# A minibinder against a DUF2612 protein, mutation by mutation

Our starting design is a 70-residue helical minibinder with no confidently predicted position on its target, a DUF2612 domain-containing protein from Acetobacteraceae. Every structure and outcome here is computed, and real binding may differ.

The target sequence: MVEGSGNAADAYYVITPTESDIYKGVGQWLQSILPAGMGIVQGQQNRNAAPRDPFAVMVIIGRERIATNGWTYDGETTRTVTEQVQVTMQVNLFGPASSNQMQLVTALWRDMQAVDFFRASGVPIAPLTTSTTRQIGFTTGERQYDDLWTVDLTMQVTLTVRLPQEFATSIPVILTEVQTTYPE

The starting binder: HSFEEFLESGRGKNQIIMLVYVSKRKGVDFSEEEVEEILRRAFEKGKYDNEENLRYAFKYLFEKIKEKQQ

Co-folded model of the target and the binder:
Amino acid sequence: MVEGSGNAADAYYVITPTESDIYKGVGQWLQSILPAGMGIVQGQQNRNAAPRDPFAVMVIIGRERIATNGWTYDGETTRTVTEQVQVTMQVNLFGPASSNQMQLVTALWRDMQAVDFFRASGVPIAPLTTSTTRQIGFTTGERQYDDLWTVDLTMQVTLTVRLPQEFATSIPVILTEVQTTYPE
Amino acid sequence: HSFEEFLESGRGKNQIIMLVYVSKRKGVDFSEEEVEEILRRAFEKGKYDNEENLRYAFKYLFEKIKEKQQ
Repeated sequence: MVEGSGNAADAYYVITPTESDIYKGVGQWLQSILPAGMGIVQGQQNRNAAPRDPFAVMVIIGRERIATNGWTYDGETTRTVTEQVQVTMQVNLFGPASSNQMQLVTALWRDMQAVDFFRASGVPIAPLTTSTTRQIGFTTGERQYDDLWTVDLTMQVTLTVRLPQEFATSIPVILTEVQTTYPE
Repeated sequence: HSFEEFLESGRGKNQIIMLVYVSKRKGVDFSEEEVEEILRRAFEKGKYDNEENLRYAFKYLFEKIKEKQQ
């Protein structure tokens, strides 16, 4: 149950980071290492509103659970369930400098720079690895096209699901505690 | 598994964006149906291999660009 009224208060699951938070976190990282003013967009935005060169496009292409869930209580009103998830995000760089920019992205994703950035950002992203970078070819027999490069960035994300204690204690004893509610 | 599932996935949506931006930079506008046909051909050739899908998608895109520019 994601939203709804319980007995006396609205019951809400709170899941963080959201997919939007992940995009924002990686987008901020890209902004920190790429030229100022370069557009950074999510891949599911309106195709008719193309950004100007240069720009980057992010799209989450996969998620996998990689660790056993954990449980904690904050001692007041919430119980926390955590899950370790591997997220794969494809990053596309467009523009005449995209070859050099992709070298920078891959070098720093695998470096302590990215680790330190996400530790400071408040988004629980741990960079893992990159795929091989790929240049998109241009014209017959001329598969070199410096204006478009792509890579898959792999990261570990710690998902947290918070259950308001009031809702969790009102659930019949035969239920396993997995739902999160927001107390009012 | 299927092309329809691929098209709705993050990878499929990303490939649509890539094809549209590249074609526009080459001065060619494709209809939504044309882009989907290019992707379907690429998916049939590359199946679930992401690198092959991407390679075929751009191969077919450039073929179609040449046809429209003649």

Each step mutates the best binder so far, the incumbent, and is judged against it.

## Step 1: N14S/F62V

N14S/F62V scores above the starting design, and a defined pose emerges. Binder Ser14, on helix 2, rests against target Val59 and hydrogen-bonds to Gln90, while binder Val62, on helix 4, meets target Phe138. Smaller side chains may let the helices settle, though neither mutation can take sole credit. Both carry forward.

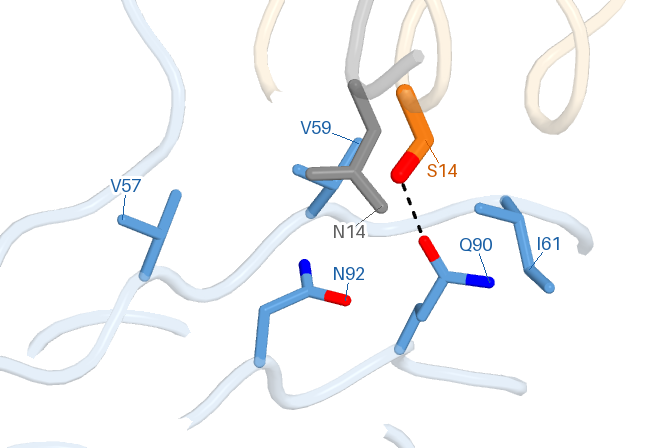
N14S near target Val59 and Gln90, with the old side chain gray, the new one orange and target residues blue. Throughout, dashed lines are the polar contacts of just the one model drawn; only those that persist from model to model count as bonds in the text.

## Step 2: V22I/R25Q/F58W

With V22I/R25Q/F58W, predicted affinity falls sharply, and the pose becomes uncertain. In the incumbent, Val22 touches target Phe138, Arg25 forms salt bridges with target Asp53 and Asp146, and Phe58 lies against target Ile136 and Leu148. Enlarging two packed side chains while removing a charge may be too disruptive.

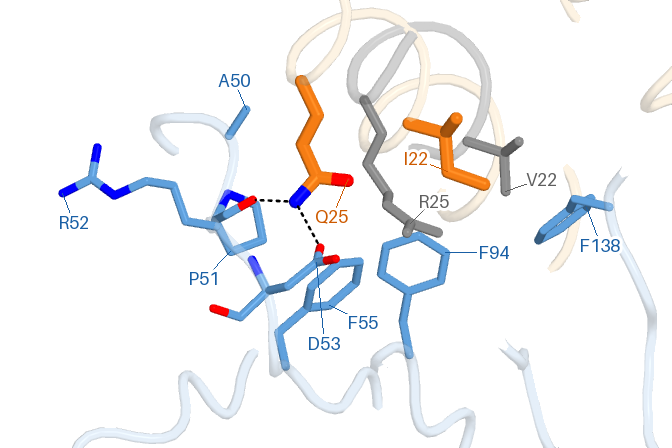
R25Q and V22I near target Asp53, Phe55 and Phe138.

## Step 3: S14A

S14A scores about level with the incumbent. Alanine keeps the contact with target Val59 but has no hydroxyl to offer Gln90, which suggests that this hydrogen bond adds little here. We keep serine.

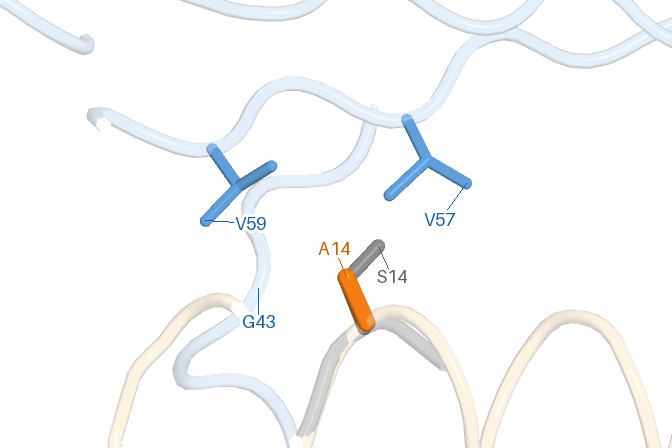
S14A near target Val57 and Val59, with the old binder laid onto the new pose.

## Step 4: I17V/K24N/R25W

I17V/K24N/R25W, all on helix 2, is predicted to boost binding. Where Ile17 touched target Gly43, valine also reaches Gln44, Gln45 and Val59. Binder Lys24 only grazed the neighboring target loop; asparagine hydrogen-bonds to its backbone at Arg47 and Asn48.

Binder Trp25 gives up arginine's salt bridges, but hydrogen-bonds to target Asp53 and adds Phe94 and Phe138 to the existing Phe55 contact. An indole, with its broad face and NH donor, plausibly suits this mixed patch. All three mutations join the incumbent, their separate contributions unresolved.

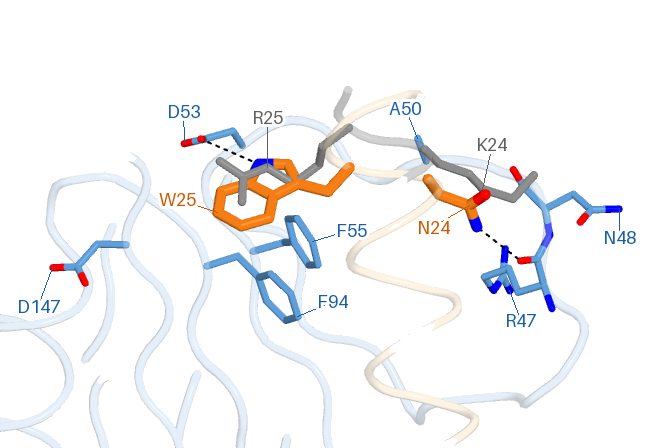
R25W and K24N near target Arg47, Asn48, Asp53, Phe55 and Phe94.

## Step 5: G10M/R11Y

G10M/R11Y is a much poorer predicted binder, with no dependable pose. On helix 2, Gly10 skimmed target Ile61, while Arg11 leaned on it and paired with target Asp152. Tyrosine cannot form that salt bridge, and methionine may crowd the interface.

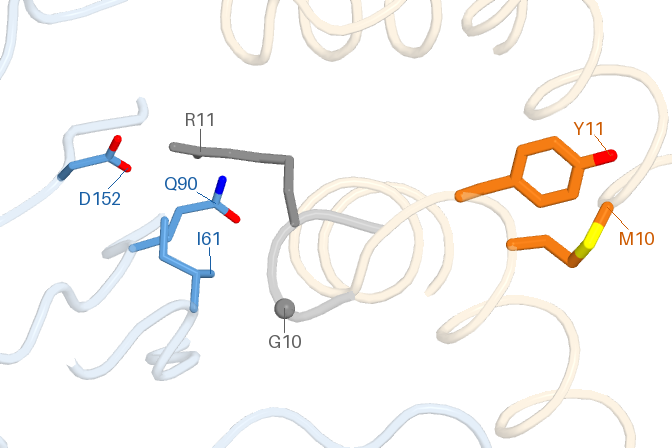
R11Y and G10M near target Ile61 and Asp152, with the variant laid onto the earlier design's pose.

## Step 6: M18P/K66Y

M18P/K66Y is expected to reduce affinity greatly, and again the binder cannot be placed reliably. Its Met18 sat against target Leu148, whereas Lys66, on helix 4, had no lasting partner. Proline is the likelier culprit, since it lacks the backbone NH that helix 2 needs.

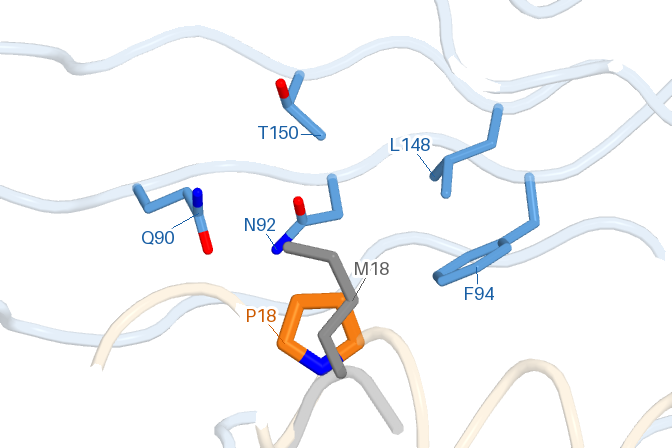
M18P near target Asn92, Leu148 and Thr150.

## Step 7: N24K

Predicted affinity rises with N24K, which restores the original lysine. Asparagine's hydrogen bonds to the target backbone give way to packing on target Pro51. Elsewhere, binder Ser14 regains target Gln90 and Val22 regains Phe138, though binder Ile16 and Val17 leave target Gln45. Releasing the loop may let helix 2 seat better overall. Lys24 carries forward.

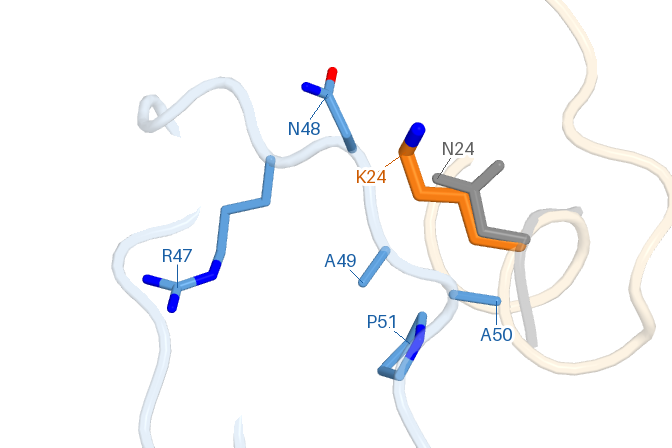
N24K beside target Arg47, Asn48, Ala50 and Pro51.

## Step 8: S14H/M18H/V22W

S14H/M18H/V22W scores far below the incumbent, leaving the pose unresolved. These positions line one face of helix 2, where Ser14 met target Val59 and Gln90, Met18 met Leu148 and Thr150, and Val22 met Phe138. Rings probably fit poorly along this close-packed stripe.

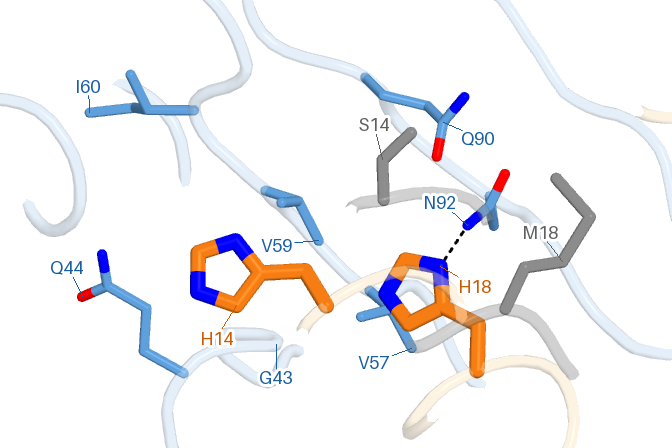
M18H and S14H near target Val57, Val59, Gln90 and Asn92.

## Step 9: W25R

W25R alone is predicted to diminish binding severely. Arginine forms salt bridges with target Asp53 and Asp146 and still touches Phe55 and Phe94, but loses tryptophan's contacts with Gly95 and Phe138. Binder Ser14, Lys24 and Lys26 also lose packing. Apparently, filling this site with an aromatic ring matters more than pairing its charges.

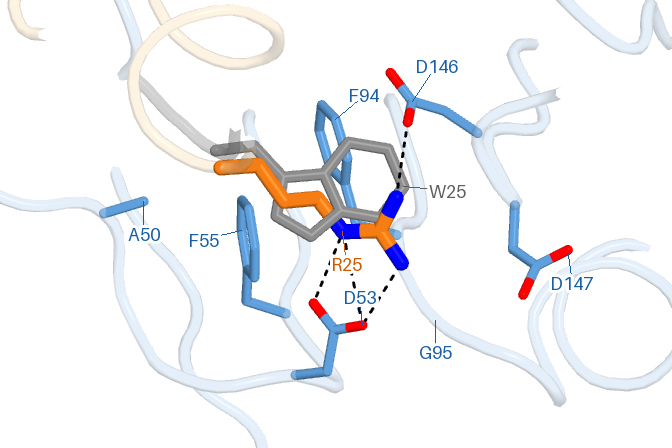
W25R among target Asp53, Phe55, Phe94 and Asp146.

## Step 10: M18P/W25R

For M18P/W25R, predicted affinity drops steeply. Proline merely brushes target Leu148, where methionine packed, and arginine pairs with target Asp53 but covers less than tryptophan did. Binder Arg11 also loses its salt bridge to target Asp152. Since W25R is so costly alone, proline's share is unclear.

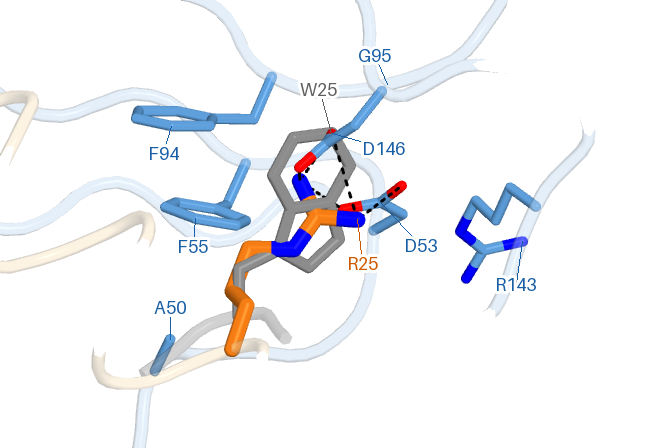
W25R near target Asp53, Phe55 and Phe94.

## Step 11: K26L/E51Q/F58I

K26L/E51Q/F58I is a poorer predicted binder. On helix 2, Leu26 keeps target Phe138 and reaches Tyr145, but forfeits lysine's salt bridge to Asp146. On helix 4, Gln51 still touches target Arg134 without glutamate's charge, and Ile58 no longer reaches target Leu148. Any of these losses could contribute.

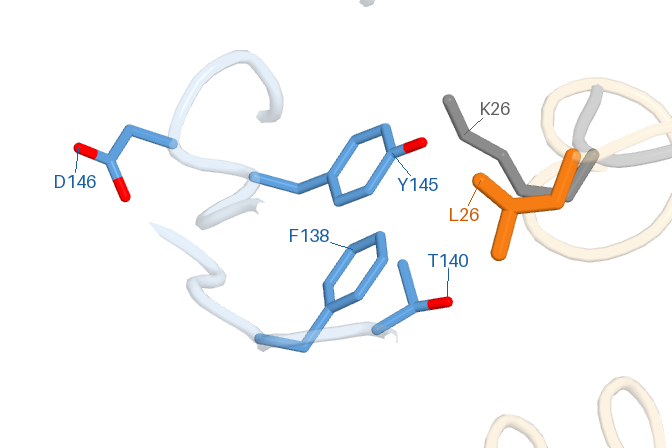
K26L near target Phe138, Tyr145 and Asp146.

## Step 12: K26Y/L54F

K26Y/L54F is expected to reduce affinity substantially. Binder Tyr26 rests on target Tyr145, abandoning lysine's partners, Phe138 and Asp146. On helix 4, Phe54 touches target Ile136 just as leucine did. Binder Val22 and Trp25 both lose target Phe138, so the added bulk may unseat helix 2.

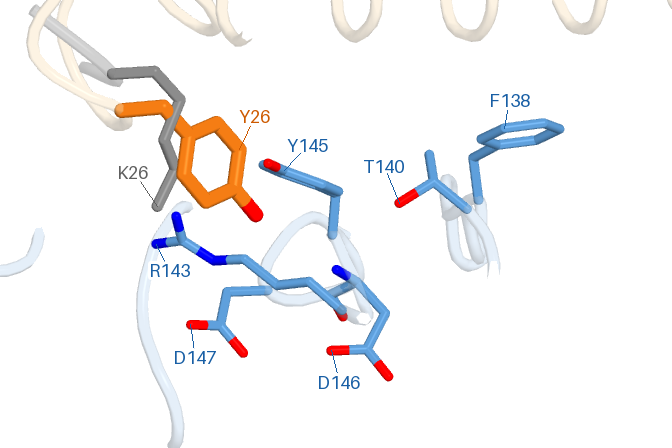
K26Y near target Phe138, Tyr145 and Asp146.

## Step 13: R11Y/M18P

R11Y/M18P scores well below the incumbent. Tyrosine trades the salt bridge to target Asp152 for a glancing contact with Ile61, and proline gives up methionine's packing on target Leu148 and Thr150. Binder Trp25 also loses its hydrogen bond to target Asp53, perhaps reflecting a disturbed helix.

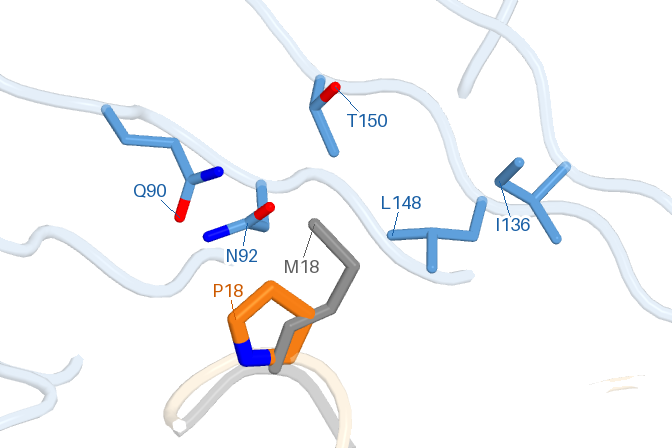
M18P near target Gln90, Asn92, Leu148 and Thr150.

## Step 14: Y21R/F58M/K66D

Predicted affinity falls a long way with Y21R/F58M/K66D, and the pose shifts. Binder Tyr21, on helix 2, spanned target Val41, Pro51, Phe55 and Val57 and hydrogen-bonded to the Gln45 backbone; arginine retains only Phe55. Binder Met58 keeps phenylalanine's partners, while Asp66 scarcely reaches target Thr140, where lysine rested. Replacing a ring with a charge in that hydrophobic patch seems the likeliest cause.

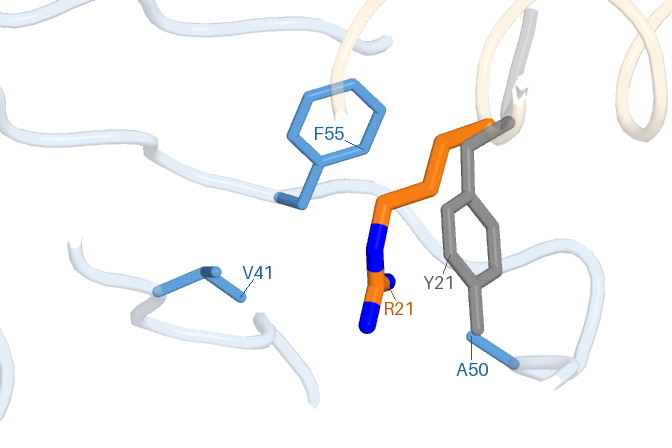
Y21R near target Val41 and Phe55, with the old binder laid onto the new pose.

## Step 15: S14R/R55D/I65Q

S14R/R55D/I65Q is predicted to diminish binding markedly, and no clear pose survives. Arginine may be too large where serine or alanine fits against target Val59. On helix 4, glutamine replaces an isoleucine that rested on target Thr140, and the charge reverses at position 55, which had no consistent target contact.

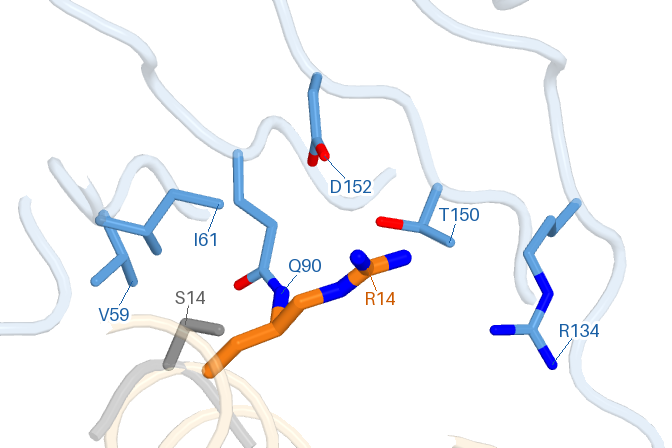
S14R near target Val59, Ile61 and Gln90.

## Step 16: S14L/M18F/Y21R

S14L/M18F/Y21R is a far poorer predicted binder and cannot be positioned with confidence. It adds bulk where Ser14 faced target Val59, stiffens the side chain facing target Leu148 and Thr150, and removes Tyr21's ring from its hydrophobic patch. Each could plausibly spoil the fit.

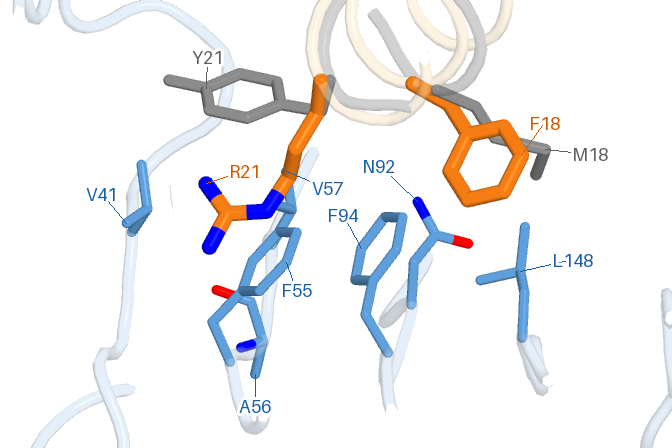
Y21R and M18F near target Val41, Phe55, Val57 and Leu148, with the variant laid onto the earlier design's pose.

## Step 17: N53Q

N53Q scores far below the incumbent. Neither side chain at this helix 4 position holds a steady target contact. Elsewhere, binder Ser14, Met18 and Phe58 lose target Gln90, Leu148 and Phe138 respectively, but the contacts do not explain why one extra methylene has this effect.

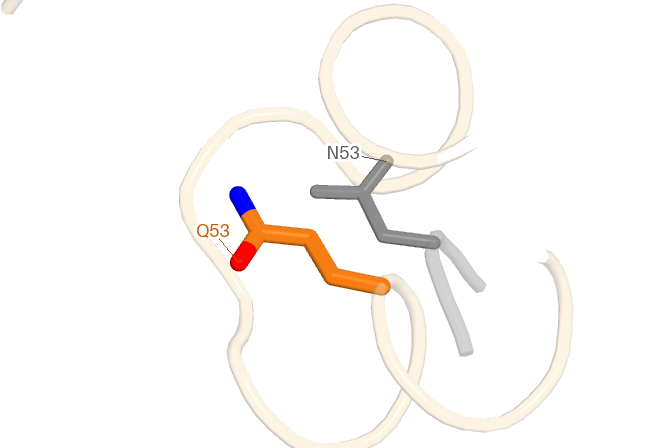
N53Q, with no target residue close enough to be drawn.

## The final design

The overall best comes from step 7 and carries N14S/I17V/R25W/F62V. It scores far above the start, with a confidently predicted interface.

Its sequence: HSFEEFLESGRGKSQIVMLVYVSKWKGVDFSEEEVEEILRRAFEKGKYDNEENLRYAFKYLVEKIKEKQQ

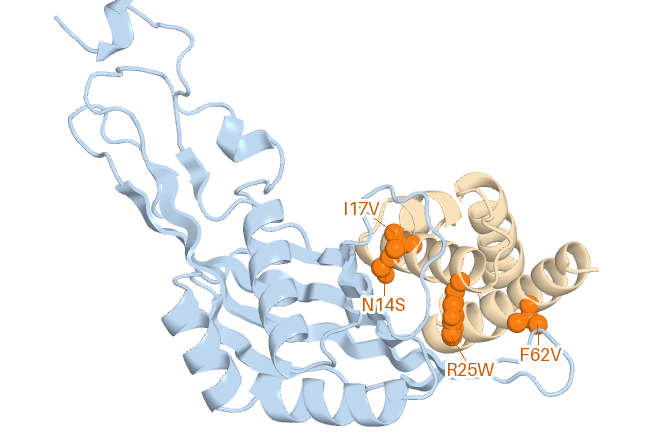
The final complex, with the target pale blue, the binder pale orange and side chains that differ from the start as orange spheres.

## What this target wants

The predictions favor a binder that lays helix 2 across the target's strands. The best-supported choice is tryptophan at binder position 25, covering target Phe55, Phe94 and Phe138 while hydrogen-bonding to Asp53. Position 24 does better with lysine against target Pro51 than with asparagine, and position 14 accepts serine or alanine.

Other preferences rest on combined mutations and are less certain. On helix 2, the predictions favor tyrosine at 21, valines at 17 and 22, and flexible methionine at 18. On helix 4, binder Leu54, Phe58, Val62 and Ile65 supply hydrophobic cover for the target's stretch from Ile136 to Thr140. Binder Arg11, Lys26 and Glu51 complement the charges of target Asp152, Asp146 and Arg134 respectively.

The changes to avoid are arginine at binder positions 21 or 25, proline within helix 2, bulk at 14 or 22, and loss of those charge pairs. Even away from the interface, the predictions favor keeping binder Asn53 over the very similar glutamine.